User: The target is a PilZ domain-containing protein from Gammaproteobacteria: MPIEQRWSERKPIEMDVALYYPPVGTIMGRTRDISLEGMFVRTHGAELPVEAELQVSFVSEGQTRTHEHRMPAYVVHGSDEGVGLMLRHVDYSDFYALRYMITAA

The starting binder is a nanobody: EVQLVESGGGLVQPGRSLTLSCAASGFSVSTWKMGWYRQAPGKQRELVAAIFDDLTKYADSVKGRFTISRDNAKNSIYLQMNSLRPEDTALYYCAAAESLVDPMAYWGQGTQVTVSS

In silico complex, binder last:
């Protein structure tokens, strides 16, 4: 990835996420690290092919208690541990949720 | 319709300053990713500076010399270029994308900056 597209470094933030991948369904995972542009998700052995397109979802506890954030992502690499994802079409409210988690950690 | 119009380029001596402007229409600069790119003859286009919300980033070659800024009331972004060097000579483009994570999708026509003694 060109360096001009990076806005933040990955932080070692662990949170529960759901991956919605139609060929398999819902895969529960937990992040190893997060940035404003992507994340690595531990998937307990579930395999997702490189370039697979999916939806990633997490909840945040803000002023409204809980709020689901669901956004497109695609797999950039995989291993026995899990998958690296790049986020797509992150709207402004989802961006703020990610930024808050990254800066609060 | 999205439009980006750059202005402010010109011929200047090394060590001097210039301010580039980019007027945007068809969207709000306050919620989009905006940036400046440049392309010198025979080189690939490269990022100079970008802004999204209150986040900014800069190419290493311009840090400390260039500043990107935004004026929401004028729906415009700017590039303040100080301590100009001959290697800053390039065609400077304004660019925009709807979100932080998406590639730049809209481009202006460019404004030429030439730094020469």
């Amino acid at each position: 990835m060109p360096i001009e597209q990076r806005w933040s470094e990955r932080k070692p933030i662990e949170m529960d996420v759901a991956l919605y991948y139609p060929p398999v369904g819902t895969i529960m995972g937990r992040t190893r690290d997060i940035s404003l542009e992507g994340m690595f998700v531990r998937t307990h052995g579930a395999e997702l092919p490189v370039e697979a397109e999916l939806q990633v979802s997490f909840v945040s506890e803000g002023q409204t208690r809980t709020h689901e954030h669901r956004m497109p992502a695609y797999v950039v690499h995989g291993s026995d541990e899990g998958v690296g994802l790049m986020l797509r079409h992150v709207d402004y409210s989802d961006f703020y949720a990610l930024r808050y988690m990254i800066t609060a950690a | 319709e999205v439009q980006l119009v750059e202005s402010g380029g010109g011929l200047v001596q090394p060590g001097r300053s210039l301010t580039l402007s980019c007027a945007a229409s068809g969207f709000s600069v306050s919620t989009w990713k905006m940036g400046w790119y440049r392309q010198a003859p025979g080189k690939q286009r490269e990022l100079v500076a970008a802004i999204f919300d209150d986040l900014t980033k800069y190419a290493d070659s311009v840090k400390g010399r260039f500043t990107i800024s935004r004026d929401n009331a004028k729906n415009s972004i700017y590039l303040q270029m100080n301590s100009l060097r001959p290697e800053d000579t390039a065609l400077y483009y304004c660019a925009a994308a709807e979100s932080l994570v998406d590639p730049m999708a809209y481009w202006g026509q460019g404004t030429q900056v030439t730094v020469s003694s």

Where do they meet?

Reply: On an aromatic patch and its neighbouring loops. Target Trp7 is surrounded by binder Lys33 in CDR1, Ala50, Phe52, Leu55 and Lys57 in CDR2, and Leu100 in CDR3. CDR2 also meets the target's helical residues Tyr92, Phe95, Tyr96 and Arg99, while CDR3 reaches target Leu36, Glu37 and Leu87 through Val90. Numbering is sequential along each chain, not by an antibody scheme. All structures and binding effects here come from prediction, not measurement.

User: How would you describe the impact of L55D+L100H on binding?

Reply: Negative, most likely, so the starting design remains the incumbent. Both binder leucines lie against target Trp7 and Phe95, and the variant has no reliable predicted pose. Polar replacements plausibly suit those rings poorly, though the two effects cannot be separated.

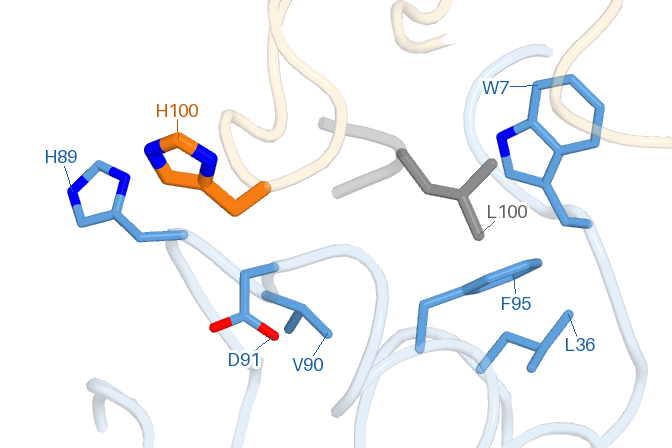
L100H laid onto the incumbent's pose, with the old side chain gray, the new one orange, and target residues including Trp7, Leu36 and Phe95 blue. Only one of the repeated predictions is pictured each time, with dashes for its possible hydrogen bonds; the text counts only contacts that most of the models share.

User: Give me a call on K57Y+L100H: keep, cut, or indifferent?

Reply: Cut; predicted binding worsens. Binder Lys57 and Leu100 both touch target Trp7, and their replacements cannot be placed with confidence. His100 is a suspect because it recurs, but neither design isolates it.

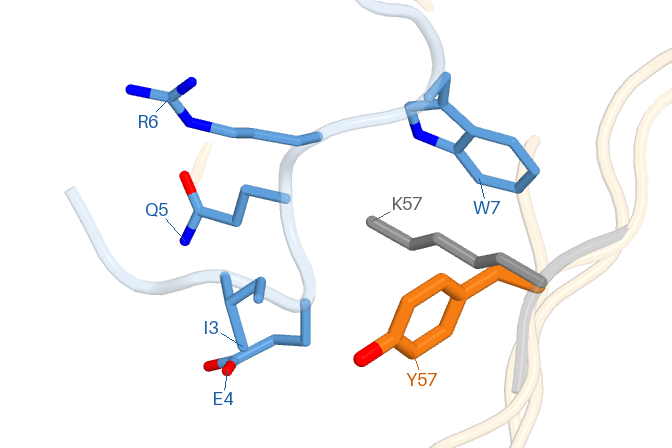
K57Y laid onto the incumbent's pose, near target Gln5, Arg6 and Trp7.

User: Rate L55V as positive, negative, or null for affinity.

Reply: Negative, by prediction. Binder Leu55 spans target Trp7, Phe95 and Arg99, whereas valine leaves the pose uncertain. Valine is shorter and branches nearer the backbone, so shape probably matters as well as hydrophobicity.

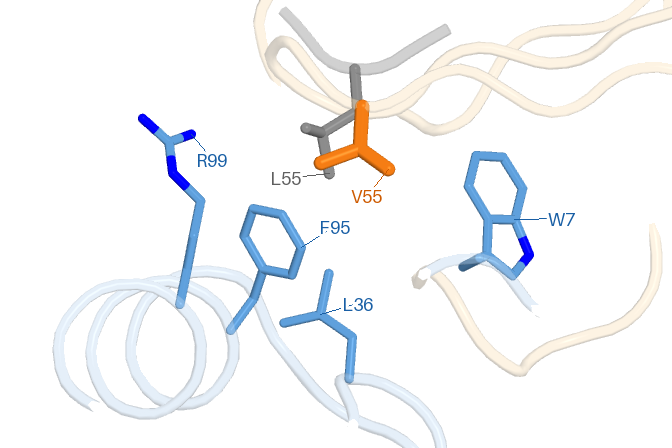
L55V beside target Trp7, Phe95 and Arg99.

User: What is the impact of S30G+L100Q?

Reply: Negligible in the prediction, so the incumbent stays. Binder position 30, in CDR1, only grazes target Tyr92 either way. Binder Gln100 keeps leucine's contacts with target Trp7 and Phe95, adds a backbone hydrogen bond with Trp7, and exchanges packing against Leu36 for a hydrogen bond to its backbone. The new bonds may offset the lost hydrophobic contact.

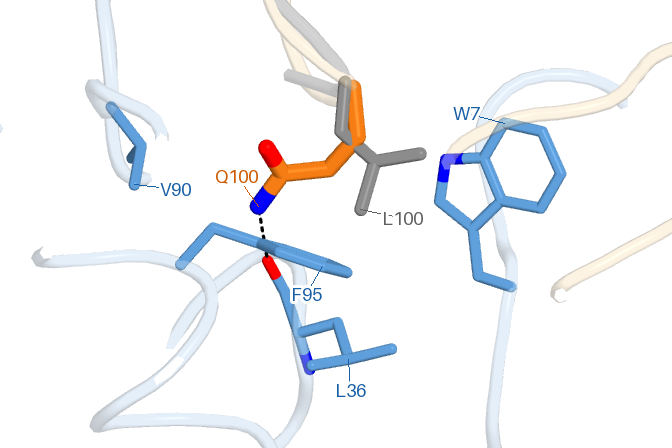
L100Q among target Trp7, Leu36 and Phe95.

User: Keep, cut, or indifferent on L55F?

Reply: Cut; modelled binding weakens. Leucine's fit against target Trp7 and Phe95 gives way to no dependable pose. Since smaller valine also loses, this spot seems selective for shape, and a rigid ring may not fit.

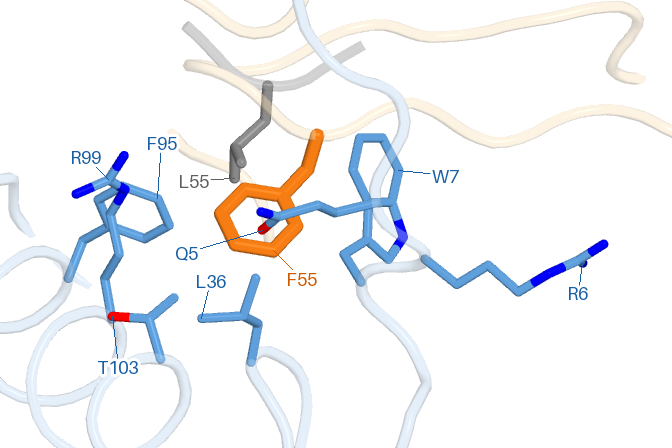
L55F near target Trp7, Leu36, Phe95 and Arg99.

User: How do you rate D53Y+V101G for affinity?

Reply: Positive, the prediction says, and this becomes the incumbent. In CDR2, Asp53 hydrogen-bonds to target Tyr92 and Tyr96 and forms a salt bridge with Arg99. Binder Tyr53 instead lies against target Tyr92 and Phe95 and bonds to the backbone of Val90 and Tyr92, plausibly a better match for an aromatic surface.

In CDR3, Gly101 gives up valine's packing against target Glu37, Leu87, Arg88 and Val90, and only skims Glu37 and Met86. Other contacts shift: binder Glu98 gains a hydrogen bond to target His89 and binder Ser99 meets target Arg88, while binder Phe52 leaves target Tyr92 and binder Leu100 leaves target Phe95. Neither change can take sole credit.

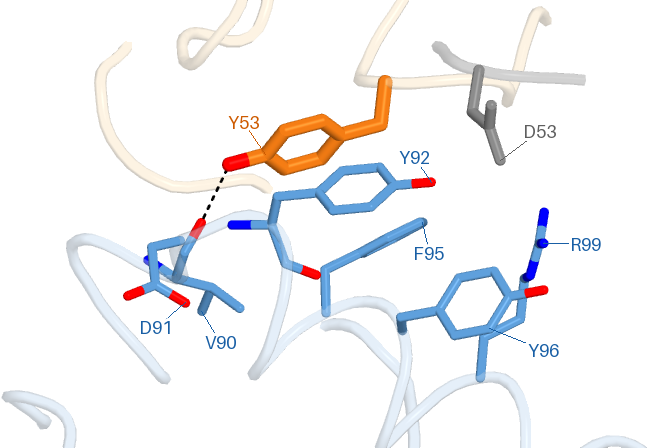
D53Y with target Val90, Tyr92, Phe95, Tyr96 and Arg99.

User: How does F52I+L100A affect binding?

Reply: Very negatively, most likely. Binder Phe52 rests on target Trp7 and Phe95, and binder Leu100 on target Trp7, Leu36 and Glu37. No trustworthy pose is predicted afterwards; shrinking both may strip too much cover from that tryptophan.

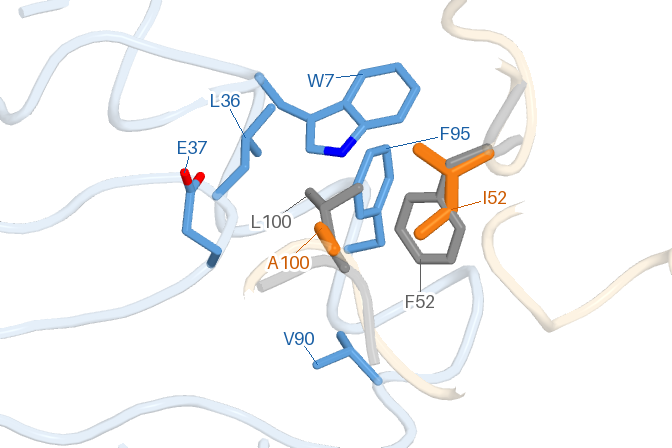
F52I+L100A around target Trp7, Leu36, Glu37 and Phe95.

User: Your call on L55G+D102S?

Reply: Cut; expected binding drops. Binder Gly55 loses leucine's packing against target Trp7 and Phe95. In CDR3, Ser102 hardly reaches target Tyr74, to which aspartate hydrogen-bonds. The bond from binder Glu98 to target His89 also goes, and new bonds to target Tyr92 and Arg6 apparently do not compensate.

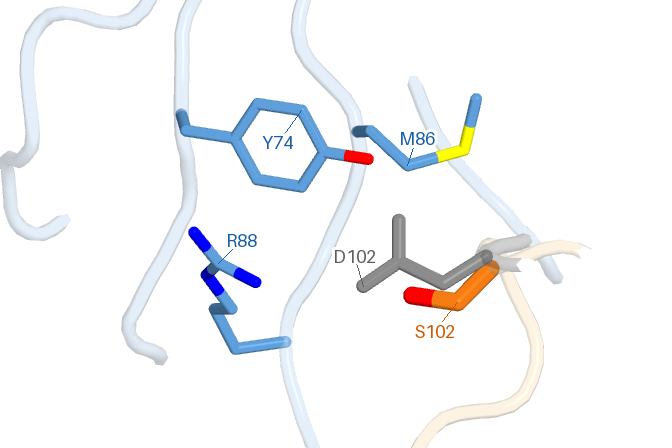
D102S near target Tyr74, Met86 and Arg88.

User: Positive, negative, or null for G101F+D102Y?

Reply: Strongly negative for predicted affinity. Two large rings replace the binder's glycine near target Glu37 and Met86 and its aspartate bonded to target Tyr74. Crowding is plausible, but there is no reliable pose to confirm it.

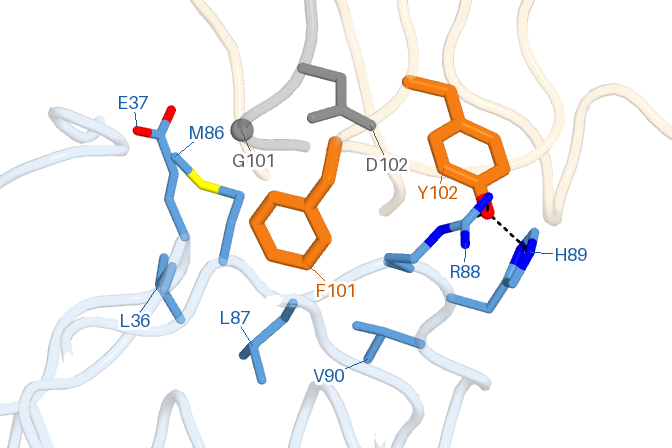
G101F+D102Y near target Glu37, Met86 and Arg88.

User: Describe the impact of L55M+K57M.

Reply: Negligible, as modelled, and neither change carries forward. Binder Met55 retains target Trp7 and Phe95 and adds Leu36 and Arg99. Binder Met57 lies along target Gln5 and Trp7 but loses lysine's hydrogen bond to the Gln5 backbone. Flexible, nonpolar methionine seems a workable substitute, at least in this pair.

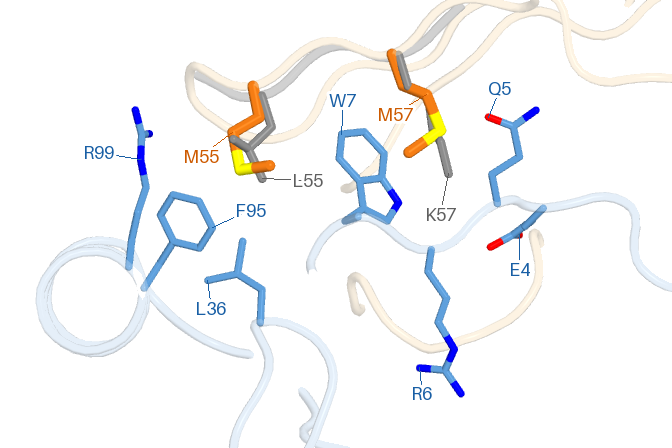
L55M+K57M beside target Gln5, Trp7, Leu36 and Phe95.

User: Would you keep or cut A50F+K57V, or are you indifferent?

Reply: Cut; computed binding worsens. Both positions still touch target Trp7, but binder Val57 lacks the bond to target Gln5. Binder Lys33 and Phe52 lose contact with the tryptophan, and Lys33 loses its salt bridge to target Glu4. The added ring may displace its neighbours.

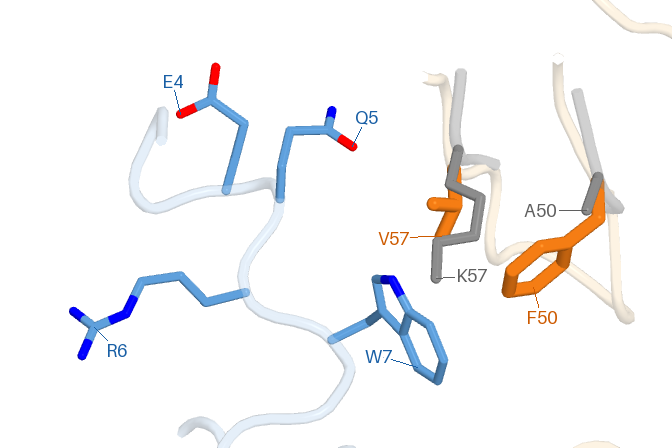
A50F+K57V with target Glu4, Gln5, Arg6 and Trp7.

User: Rate T31S+F52Y for affinity.

Reply: Positive in the prediction, making it the incumbent. Binder position 31, in CDR1, has no consistent target contact before or after. Binder Tyr52 sits against target Trp7 and Phe95 as phenylalanine does, so the contacts do not explain the gain.

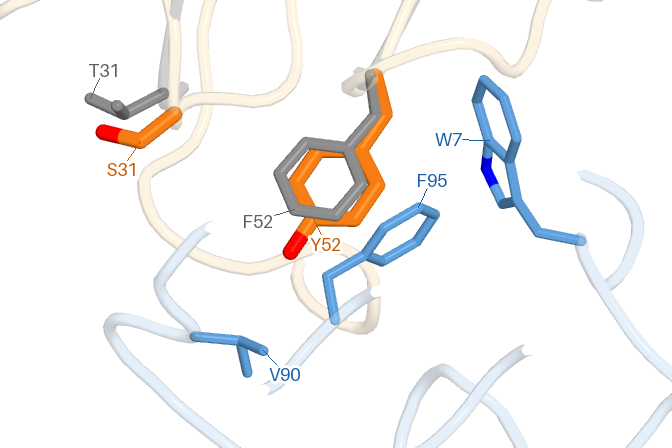
T31S+F52Y with target Trp7, Val90 and Phe95.

User: What impact does G101L+D102Y have?

Reply: A large negative one, most likely. The incumbent's Gly101 brushes target Glu37 and Met86, and its Asp102 bonds to target Tyr74; the variant has no convincing predicted pose. Bulk in this part of CDR3 again looks unwelcome, though either change could be responsible.

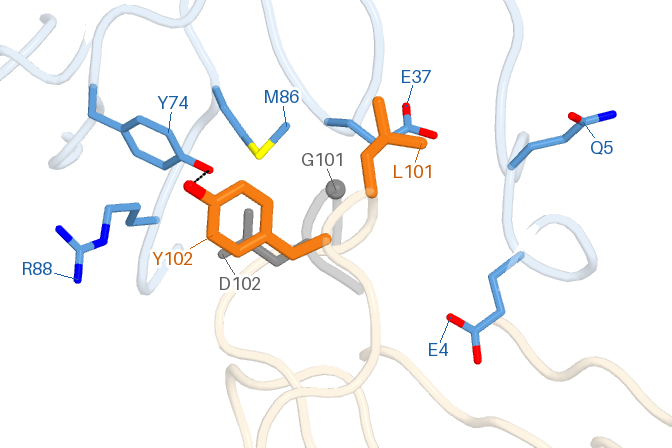
G101L+D102Y near target Glu37, Tyr74 and Met86.

User: Give me a call on D102S alone.

Reply: Keep; predicted binding improves, giving a new incumbent. Serine preserves aspartate's hydrogen bond to target Tyr74, and binder Ser99 gains one to the backbone of target Arg88. A small, neutral side chain may let the loop settle better. This casts suspicion on L55G in the earlier pairing, although the background differs.

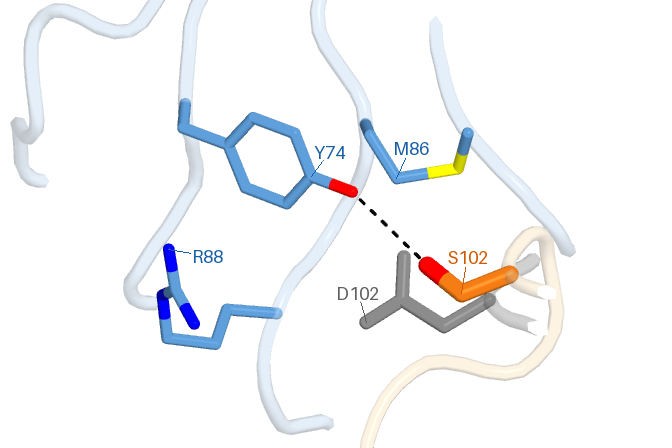
D102S beside target Tyr74, Met86 and Arg88.

User: Is L55R+G101P positive, negative, or null?

Reply: Strongly negative, by prediction. Binder Arg55 keeps target Trp7 and Phe95 and adds Leu36, while binder Pro101 presses on target Met86. However, the salt bridge to target Glu4 and hydrogen bonds to Gln5 and His89 disappear. Charge in a hydrophobic spot, or proline's constrained backbone, may shift the wider interface.

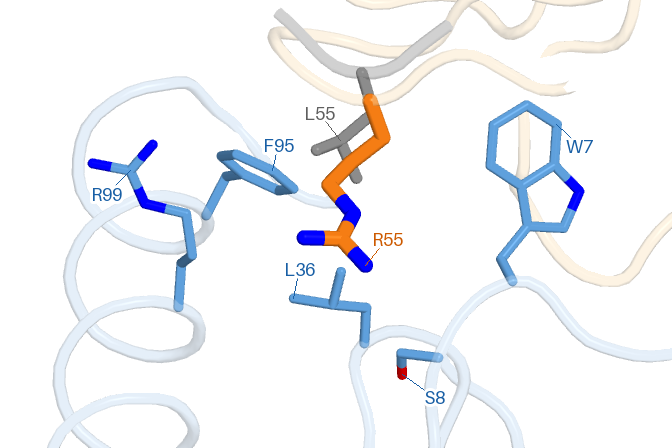
L55R among target Trp7, Leu36, Phe95 and Arg99.

User: How would you describe the impact of Y52F?

Reply: Sharply negative for modelled binding. This removes only the hydroxyl of binder Tyr52, suggesting that F52Y drives the earlier paired gain. Both rings contact target Trp7 and Phe95, so why the hydroxyl matters remains unexplained.

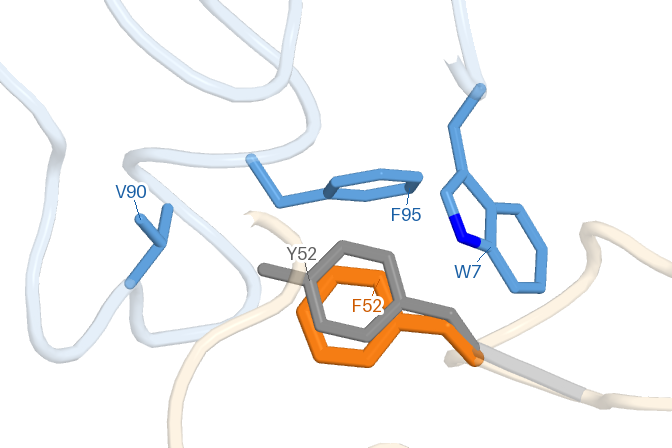
Y52F beside target Trp7, Val90 and Phe95.

User: Keep, cut, or indifferent on K33H+D54F?

Reply: Cut; expected binding is far worse. Binder Lys33 pairs with target Glu4 and touches Trp7, while Asp54 in CDR2 pairs with target Arg99 and touches Tyr96. The variant cannot be placed reliably, plausibly because both salt bridges are removed.

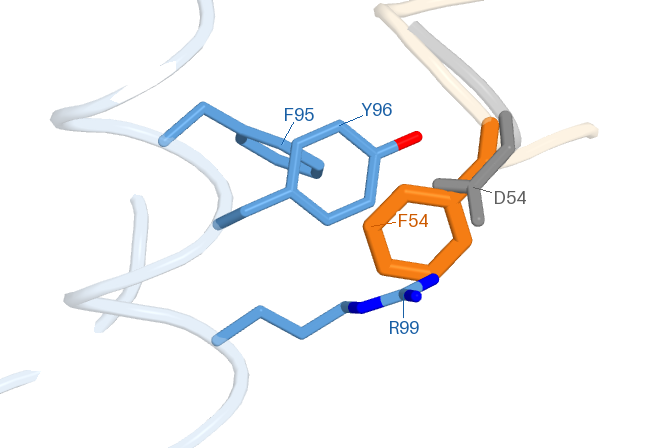
D54F laid onto the incumbent's pose, near target Phe95, Tyr96 and Arg99.

User: Rate G101R+S102G as positive, negative, or null.

Reply: Strongly negative in the prediction. Unlike glycine, binder Arg101 packs against target Glu37 and Met86 and forms a salt bridge with Glu37, but it also approaches the positive charge of target Arg6. Binder Gly102 loses the bond to target Tyr74. Repulsion, bulk or that lost bond may outweigh the new pairing.

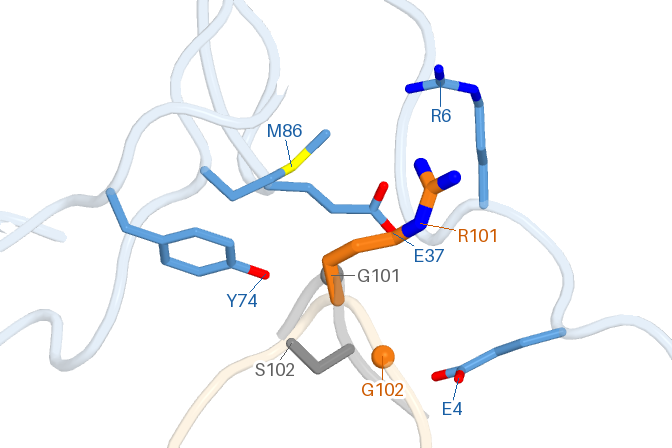
G101R+S102G with target Arg6, Glu37, Tyr74 and Met86.

User: Which design is best overall?

Reply: The incumbent carrying T31S+F52Y+D53Y+V101G+D102S, which has a confidently modelled interface and is predicted to bind far better than the start: EVQLVESGGGLVQPGRSLTLSCAASGFSVSSWKMGWYRQAPGKQRELVAAIYYDLTKYADSVKGRFTISRDNAKNSIYLQMNSLRPEDTALYYCAAAESLGSPMAYWGQGTQVTVSS

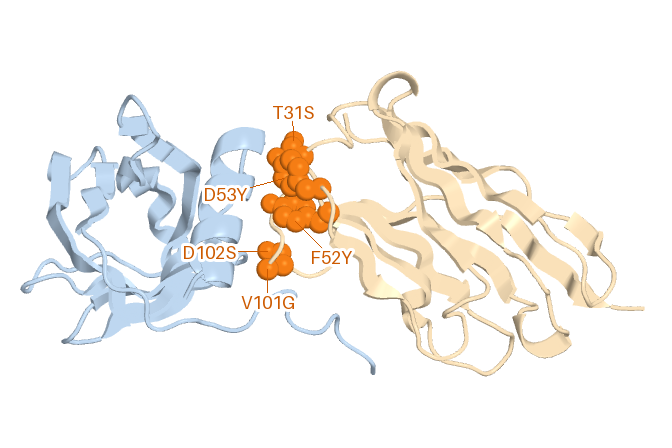
The final complex, with the target pale blue, the binder pale orange and side chains that differ from the start as orange spheres.

User: What does this target want from a binder?

Reply: The predictions favor aromatic and aliphatic cover for target Trp7 and Phe95. On the binder, that means tyrosine at 52, hydroxyl included, Tyr53 against the helix, small Ala50, and leucines at 55 and 100. Met55 and Gln100 are each tolerated within a paired change.

Around that core they favor matched polar partners: binder Lys33 and Asp54 opposite target Glu4 and Arg99, binder Lys57 and Ser99 bonding to target backbone, and binder Glu98, joined in the final model by Ser31, bonding to target His89. CDR3 fares best with glycine at 101 and serine at 102, which reaches target Tyr74.

They disfavor valine or phenylalanine at binder position 55. Judging from paired changes only, they also disfavor charge or glycine at 55, histidine or alanine at 100, bulk or proline at 101, tyrosine at 102, and giving up the two salt bridges.